Student: An arginine on one of the target's helices sits among leucine, tyrosine and aspartate side chains of a nanobody. The target is holo-[acyl-carrier-protein] synthase from Clostridium acetobutylicum.

Target sequence: MIKGVGVDIIEINRVKNAIDRNYKFIEKLFSRREIAYIKAEKTKAQYIAGRFSAKEAVSKALGTGFRGFSFKNIEIHKDDLGKPIVVLNGGARAIAEGYGKYQVQLSISHDREKAIAYAVLEVF

Starting nanobody: EVKLVESGGGLVQPGGSLRLSCAASGSVPIRALMGWYRQTPGKQRDLVADILGDGILVYGDSVKGRFTISRDNTKNTVYLQMNSLKPEDTAVYYCYGVPRSGSQYWGQGTQVTVSS

Predicted starting complex, target first:
Amino acid sequence: MIKGVGVDIIEINRVKNAIDRNYKFIEKLFSRREIAYIKAEKTKAQYIAGRFSAKEAVSKALGTGFRGFSFKNIEIHKDDLGKPIVVLNGGARAIAEGYGKYQVQLSISHDREKAIAYAVLEVF
Amino acid sequence: EVKLVESGGGLVQPGGSLRLSCAASGSVPIRALMGWYRQTPGKQRDLVADILGDGILVYGDSVKGRFTISRDNTKNTVYLQMNSLKPEDTAVYYCYGVPRSGSQYWGQGTQVTVSS
Repeated sequence: MIKGVGVDIIEINRVKNAIDRNYKFIEKLFSRREIAYIKAEKTKAQYIAGRFSAKEAVSKALGTGFRGFSFKNIEIHKDDLGKPIVVLNGGARAIAEGYGKYQVQLSISHDREKAIAYAVLEVF
Repeated sequence: EVKLVESGGGLVQPGGSLRLSCAASGSVPIRALMGWYRQTPGKQRDLVADILGDGILVYGDSVKGRFTISRDNTKNTVYLQMNSLKPEDTAVYYCYGVPRSGSQYWGQGTQVTVSS
């Protein structure tokens, strides 16, 4: 069944300005694996905005926001076809596992100005 | 479900080499992430090497340049070639995999011991 949904939208320029001001904030919010994806991207601000929005959306789908875990505990990967894949660690995983066997579905989209992410928490 | 089976561990002298393999079996292929972690007693598992979903490779700082991760997609198998082994590489090495569902699977681990 669907246990929760979350949506988040963010202005790409806000992310671009944050990166330009202090790139090290990326290291506080993203795991080493996620930073490897970021380093490979041509349009870094757009990509990061999408992943930031995705972490927010997932936290809302968990029903807690970022309580008892950090941004790094929600990792956004992709499969061999480019589909976004959510991996939960630490406190975020504990919350999801507390509901039972779970799966998180995620979609990310953007235009020139904004990124949006939509997350669905399924429990079986 | 997915089952991960490691092989290739053992005892080796400093400066030597080992090749680990991890075969994934089951109904769901591993498409998002495969890799290796290692653990010494009393410590958390440390990243050794990953192959990310689009083929990007990530290595731990202490193994970079000495270890090489590769994957055979047709056999759903990941390999870790470990060269120039040092005593500090002694650990249990765990295979780790994530299919498209985002579920996290671990192997049982294989012991690697680097000792004179």

Numbering runs sequentially along each chain, without an antibody scheme. How do the two meet?

Tutor: All structures and outcomes here are computer predictions, not measurements. That arginine is target R33, salt-bridged to binder D50 in CDR2. Nearby helical residues include target R32 and Y37. The site continues over strands carrying H77, K78, D79, I85 and V87, and a loop carrying D80, where the binder's R31 and R100 meet the aspartates. Each mutant is compared with the reference, the best design so far.

Student: What does G53A do in the binder's CDR2?

Tutor: It is predicted to be tolerated, with little change. Glycine only grazes the target, whereas alanine rests against target K78 and D79 and makes a backbone hydrogen bond to target Y37. Binder D54 loses packing, which may cancel the gain. The reference stays.

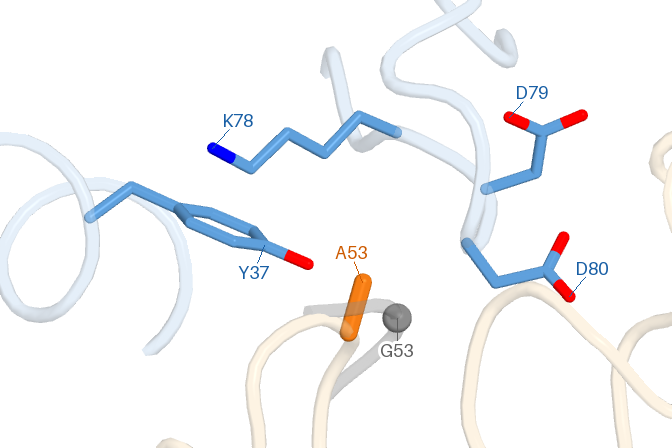
G53A beside target Y37, K78, D79 and D80, with the old side chain gray, the new one orange and target residues blue. Here and below, any dashes link polar atoms that lie close in one sampled model; the text counts only contacts that most of the models share.

Student: And L52S+Q104E?

Tutor: Predicted affinity increases, and this becomes the reference. In CDR2, serine keeps leucine's contact with target Y37 but leaves target R33, against which binder D50 now packs. In CDR3, glutamate gives up contacts with target V87 and L88 and turns a hydrogen bond to R93 into a salt bridge. Charge pairing may help, but neither mutation is seen alone.

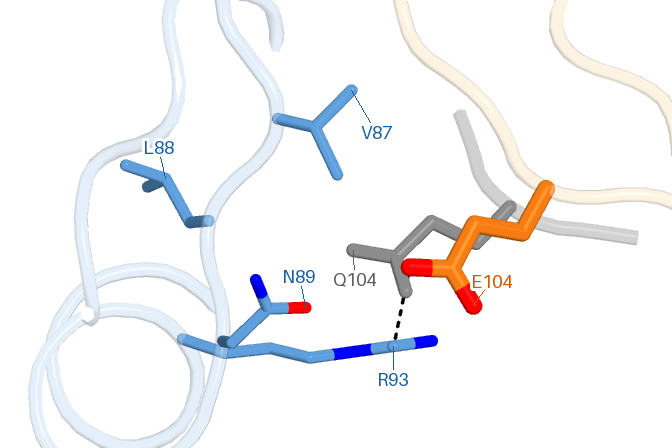
Q104E with target V87, L88, N89 and R93.

Student: What about A32M, in CDR1?

Tutor: It is predicted to be severely damaging. Alanine sits against target I85, and with methionine the model cannot settle on a reliable binding arrangement. The longer side chain probably lacks room. We keep the reference.

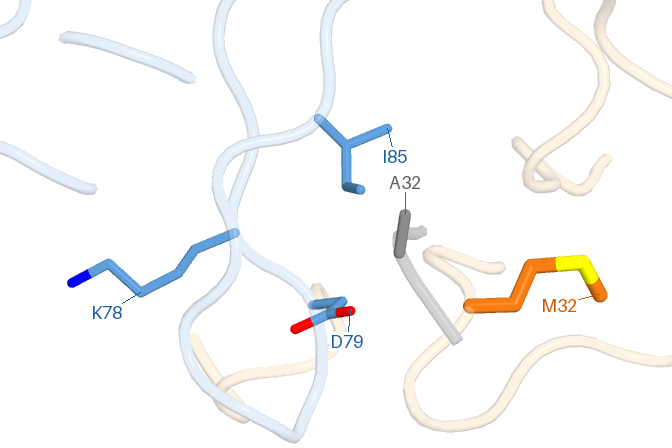
A32M laid onto the earlier design's pose, near target K78, D79 and I85.

Student: How does Y96T fare, at the base of CDR3?

Tutor: The calculation favors it, so it is carried forward. Both side chains merely brush target R33, and the changes lie elsewhere. Binder D46 gains a salt bridge to target R32, and binder A32 and L33 reach target D79 and H77, while some contacts go, including binder D54's salt bridge to target K78. Removing the ring may let the nanobody settle differently.

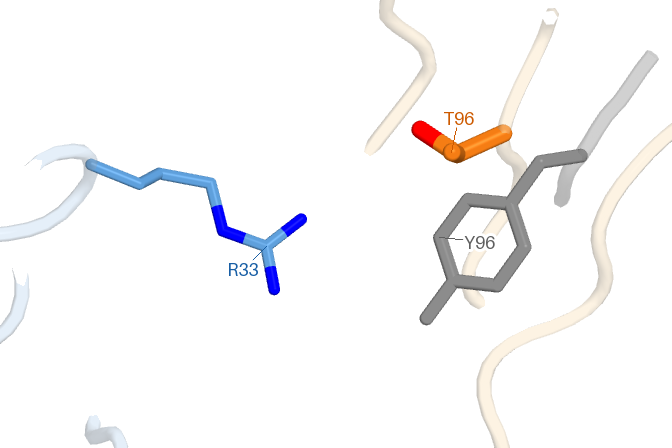
Y96T near target R33.

Student: Suppose we add G53A+S101T?

Tutor: Predicted affinity is much lower, and the reference stands. Alanine presses against target D79 and D80, and binder S52 loses its backbone hydrogen bond to target Y37. Threonine in CDR3, like serine, hardly reaches the target. G53A was harmless in the starting design's prediction, so either the threonine or the changed surroundings could be responsible.

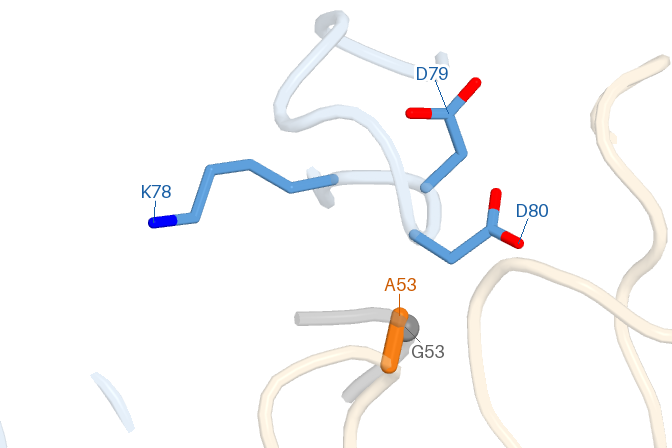
G53A with target K78, D79 and D80.

Student: What happens with D54G+V98Y?

Tutor: The pair is predicted to be very harmful and is dropped. Glycine abandons the aspartate's contact with target K78, while tyrosine in CDR3 lies against target V87 as valine did. Salt bridges from binder D46 to target R32 and binder R100 to target D80 disappear. A bulky ring or a looser CDR2 might shift the fit.

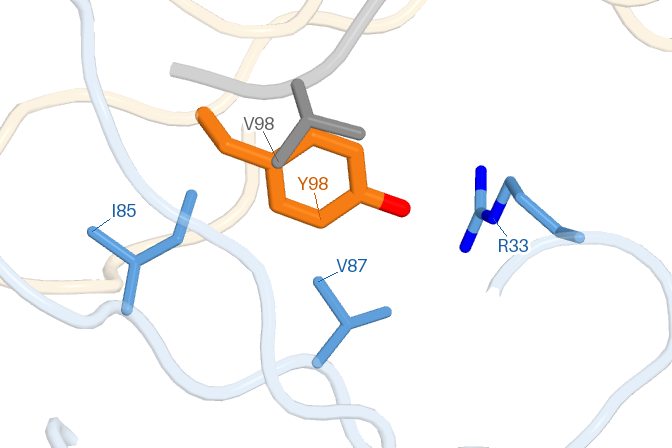
V98Y with target R33, I85 and V87.

Student: And A32G+L33P, both in CDR1?

Tutor: Predicted affinity decreases, so neither is kept. Without its methyl group, binder position 32 only skims target D79 and I85. Proline retains the contact with target H77 but loses R33. Thinner packing is a plausible cause, as is an altered loop shape.

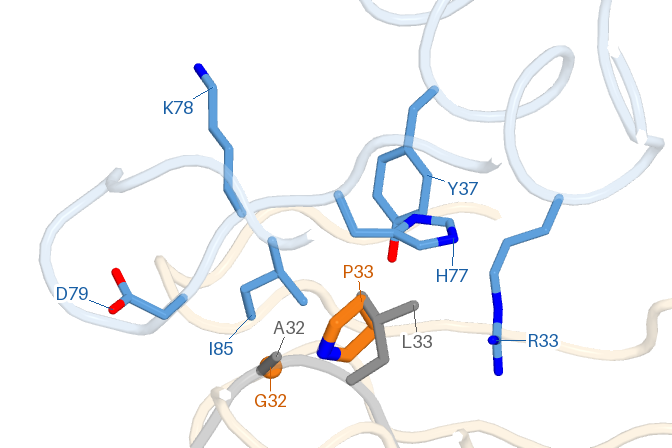
A32G+L33P with target R33, Y37, H77, K78, D79 and I85.

Student: What of R31N+S101Y?

Tutor: It is disfavored by the calculation and set aside. Asparagine in CDR1 preserves arginine's packing and backbone hydrogen bond with target D80. Tyrosine adds packing against target Q103 and Q105, with a hydrogen bond to the latter. These contacts don't explain the decline, though removing a positive charge near the target's aspartates may matter.

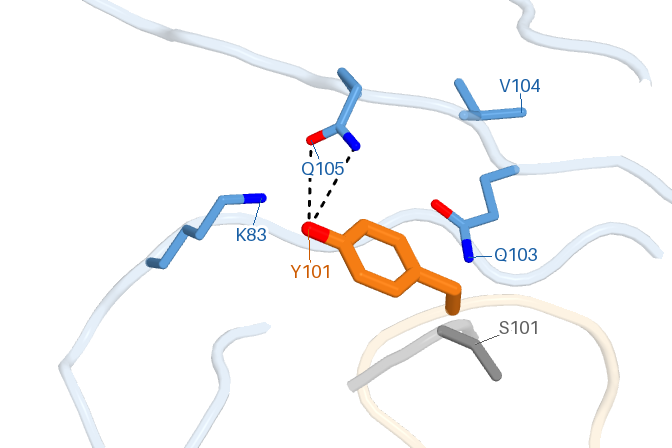
S101Y with target K83, Q103, V104 and Q105.

Student: How about T96D+G102F in CDR3?

Tutor: Predicted affinity decreases sharply, leaving the reference in place. Aspartate forms a salt bridge with target R33. Phenylalanine leans on target Q103, whereas glycine lay lightly along I85, V86 and V87. The loop may need glycine's flexibility, or the new charge may be costly to bury.

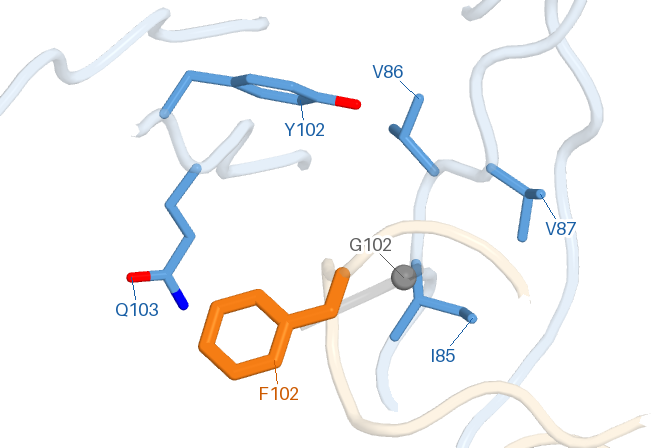
G102F with target I85, V86, V87, Y102 and Q103.

Student: And D50Y+G102M?

Tutor: This is predicted to be highly damaging, and is also dropped. Tyrosine packs against target R33 and hydrogen-bonds to its backbone, but loses aspartate's salt bridge there and its hydrogen bond to target Y37. Methionine reaches target Q103 and V104, while binder A32 and R100 lose packing on target D79. Either larger side chain could be displacing its neighbors.

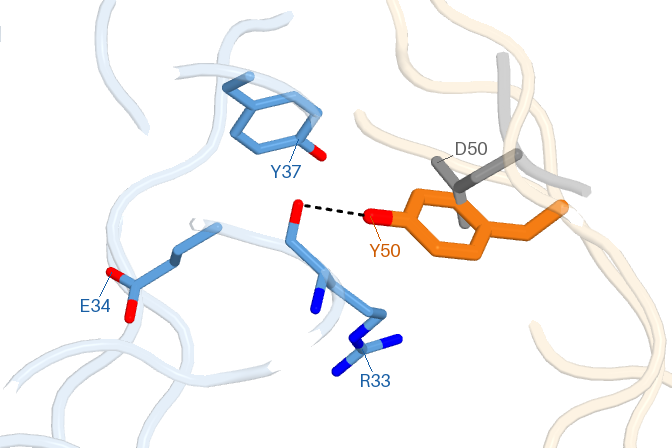
D50Y with target R33, E34 and Y37.

Student: What does L33N+V98I give?

Tutor: It is predicted to be advantageous and becomes the reference. Asparagine gives up leucine's packing on target R33 but hydrogen-bonds to target Y37 and H77. Isoleucine keeps valine's contact with target V87 and extends to H77, and binder R100 now touches target I85. An amide suits those polar rings, and an extra carbon may fill space, though the credit cannot be divided.

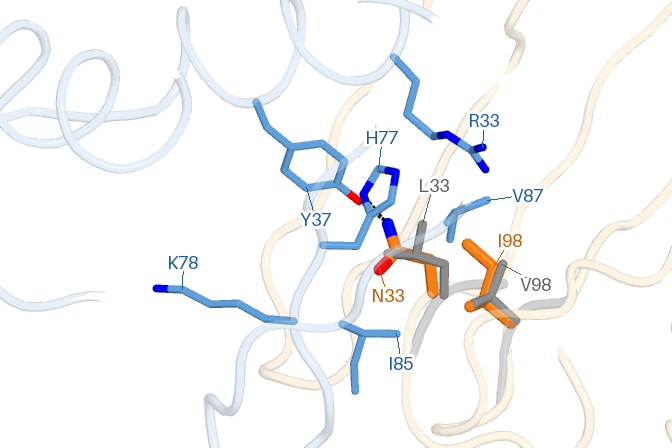
L33N+V98I with target R33, Y37, H77, K78, I85 and V87.

Student: What about D50Q+S101H?

Tutor: The calculation strongly disfavors it, so the reference holds. Glutamine loses aspartate's salt bridge to target R33 and its hydrogen bonds to target Y37. Binder I51 and S52 also lose their backbone bonds to that tyrosine. Histidine makes only glancing contact, which points toward binder position 50 without proving it.

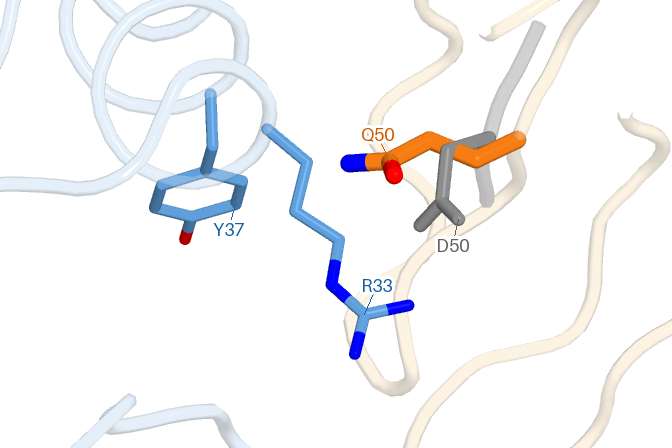
D50Q with target R33 and Y37.

Student: And N33Q+I56Y?

Tutor: Predicted affinity is far lower, and both are discarded. Glutamine still hydrogen-bonds to target H77 but only packs against target Y37. Tyrosine in CDR2 rests on that same target ring, as isoleucine did. Binder A32 and R100 lose target I85, suggesting that the extra bulk pushes the loops out of place.

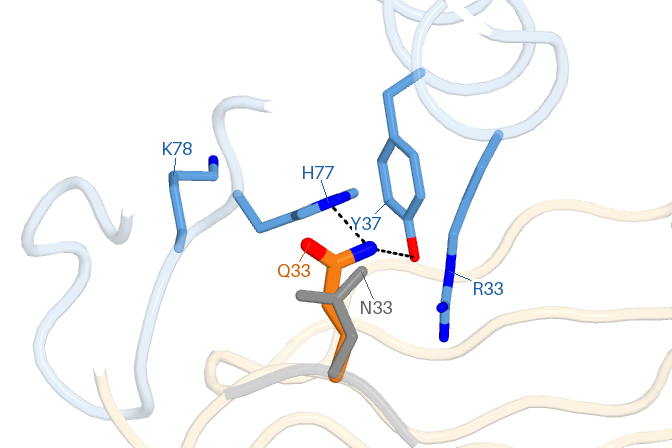
N33Q with target R33, Y37, H77 and K78.

Student: How does N33S+L57I compare?

Tutor: It is predicted to be harmless, but about level, so the reference stays. Serine keeps only the hydrogen bond to target H77, and binder position 57 in CDR2 makes no lasting contact either way. Binder D50 loses its salt bridge to target R33 while binder R31 gains one to target D80. That particular D50 bridge therefore seems dispensable here.

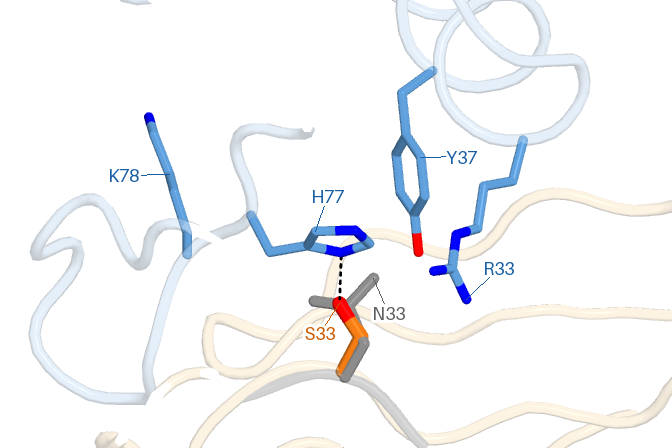
N33S with target R33, Y37, H77 and K78.

Student: What follows from G53P+G102R?

Tutor: A large decrease in predicted affinity, so neither is retained. Proline packs against target D79 and D80 but, lacking an amide hydrogen, may be unable to keep glycine's backbone bond to target K78, which is lost. Arginine lands near target K101, where like charges could repel. Binder N33 also loses target H77.

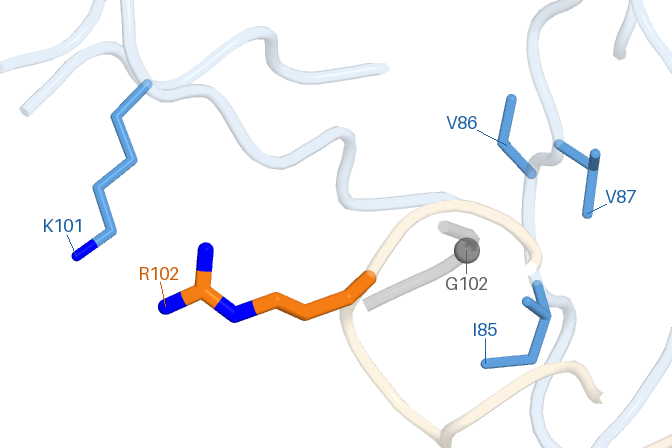
G102R with target I85, V86, V87 and K101.

Student: And S101N+E104P?

Tutor: The pair is predicted to be very harmful and is left behind. Binder E104 pairs with target R33 in the current reference, and proline trades that salt bridge for packing on target V87. Asparagine scarcely reaches target Q103. Binder D50 and I51 lose backbone bonds to target Y37, so the disturbance seems to spread beyond CDR3.

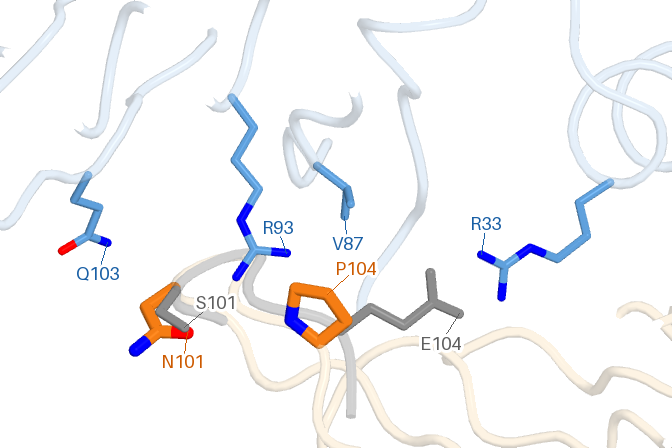
S101N+E104P with target R33, V87, R93 and Q103.

Student: What about D50Y+S101T?

Tutor: Predicted affinity is much lower. Tyrosine hydrogen-bonds to target Y37 and H77 but cannot pair charges with R33, and threonine hydrogen-bonds to target Q103. Meanwhile binder R31 loses its backbone bond to target D80, and binder A32 loses target D79 and I85. The new bonds seem to come at the expense of CDR1's fit. The reference is unchanged.

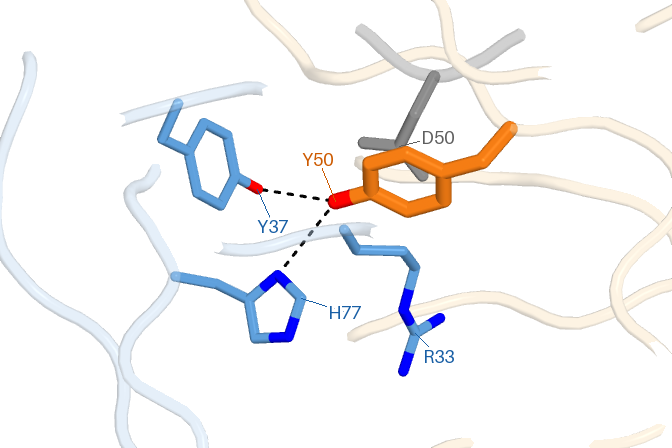
D50Y with target R33, Y37 and H77.

Student: Which design comes out best overall?

Tutor: The one carrying L33N+L52S+Y96T+V98I+Q104E. Its predicted affinity is far higher than the starting design's, and its interface is modelled with confidence.

Final nanobody: EVKLVESGGGLVQPGGSLRLSCAASGSVPIRANMGWYRQTPGKQRDLVADISGDGILVYGDSVKGRFTISRDNTKNTVYLQMNSLKPEDTAVYYCTGIPRSGSEYWGQGTQVTVSS

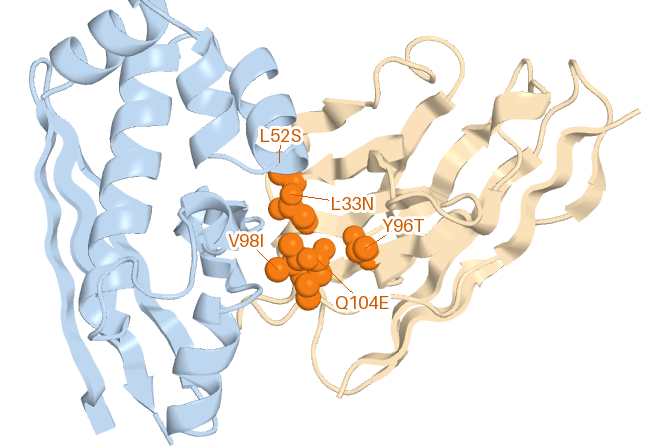
The whole final complex, with the target pale blue, the binder pale orange and side chains that differ from the start as orange spheres.

Student: So what does this target want from a binder?

Tutor: The predictions favor acidic side chains facing its helical arginines: binder D46 at target R32, and binder D50 and E104 at target R33. Target Y37 takes hydrogen bonds from the backbone of binder residues 50 to 52, while a short polar residue at binder position 33, asparagine or serine, meets target H77. Target D79 and D80 pair with binder R100, with binder R31's backbone also holding D80. The hydrophobic patch suits compact side chains: binder A32 against target I85, and binder I98 against target V87. Threonine is preferred to tyrosine at binder position 96.

The clearest thing to avoid is methionine at binder position 32. Mutants replacing binder D50, S101 or G102, or introducing proline, are all disfavored, although each carries a second mutation that could share the blame. Extra bulk that makes a new contact is often predicted to cost existing ones.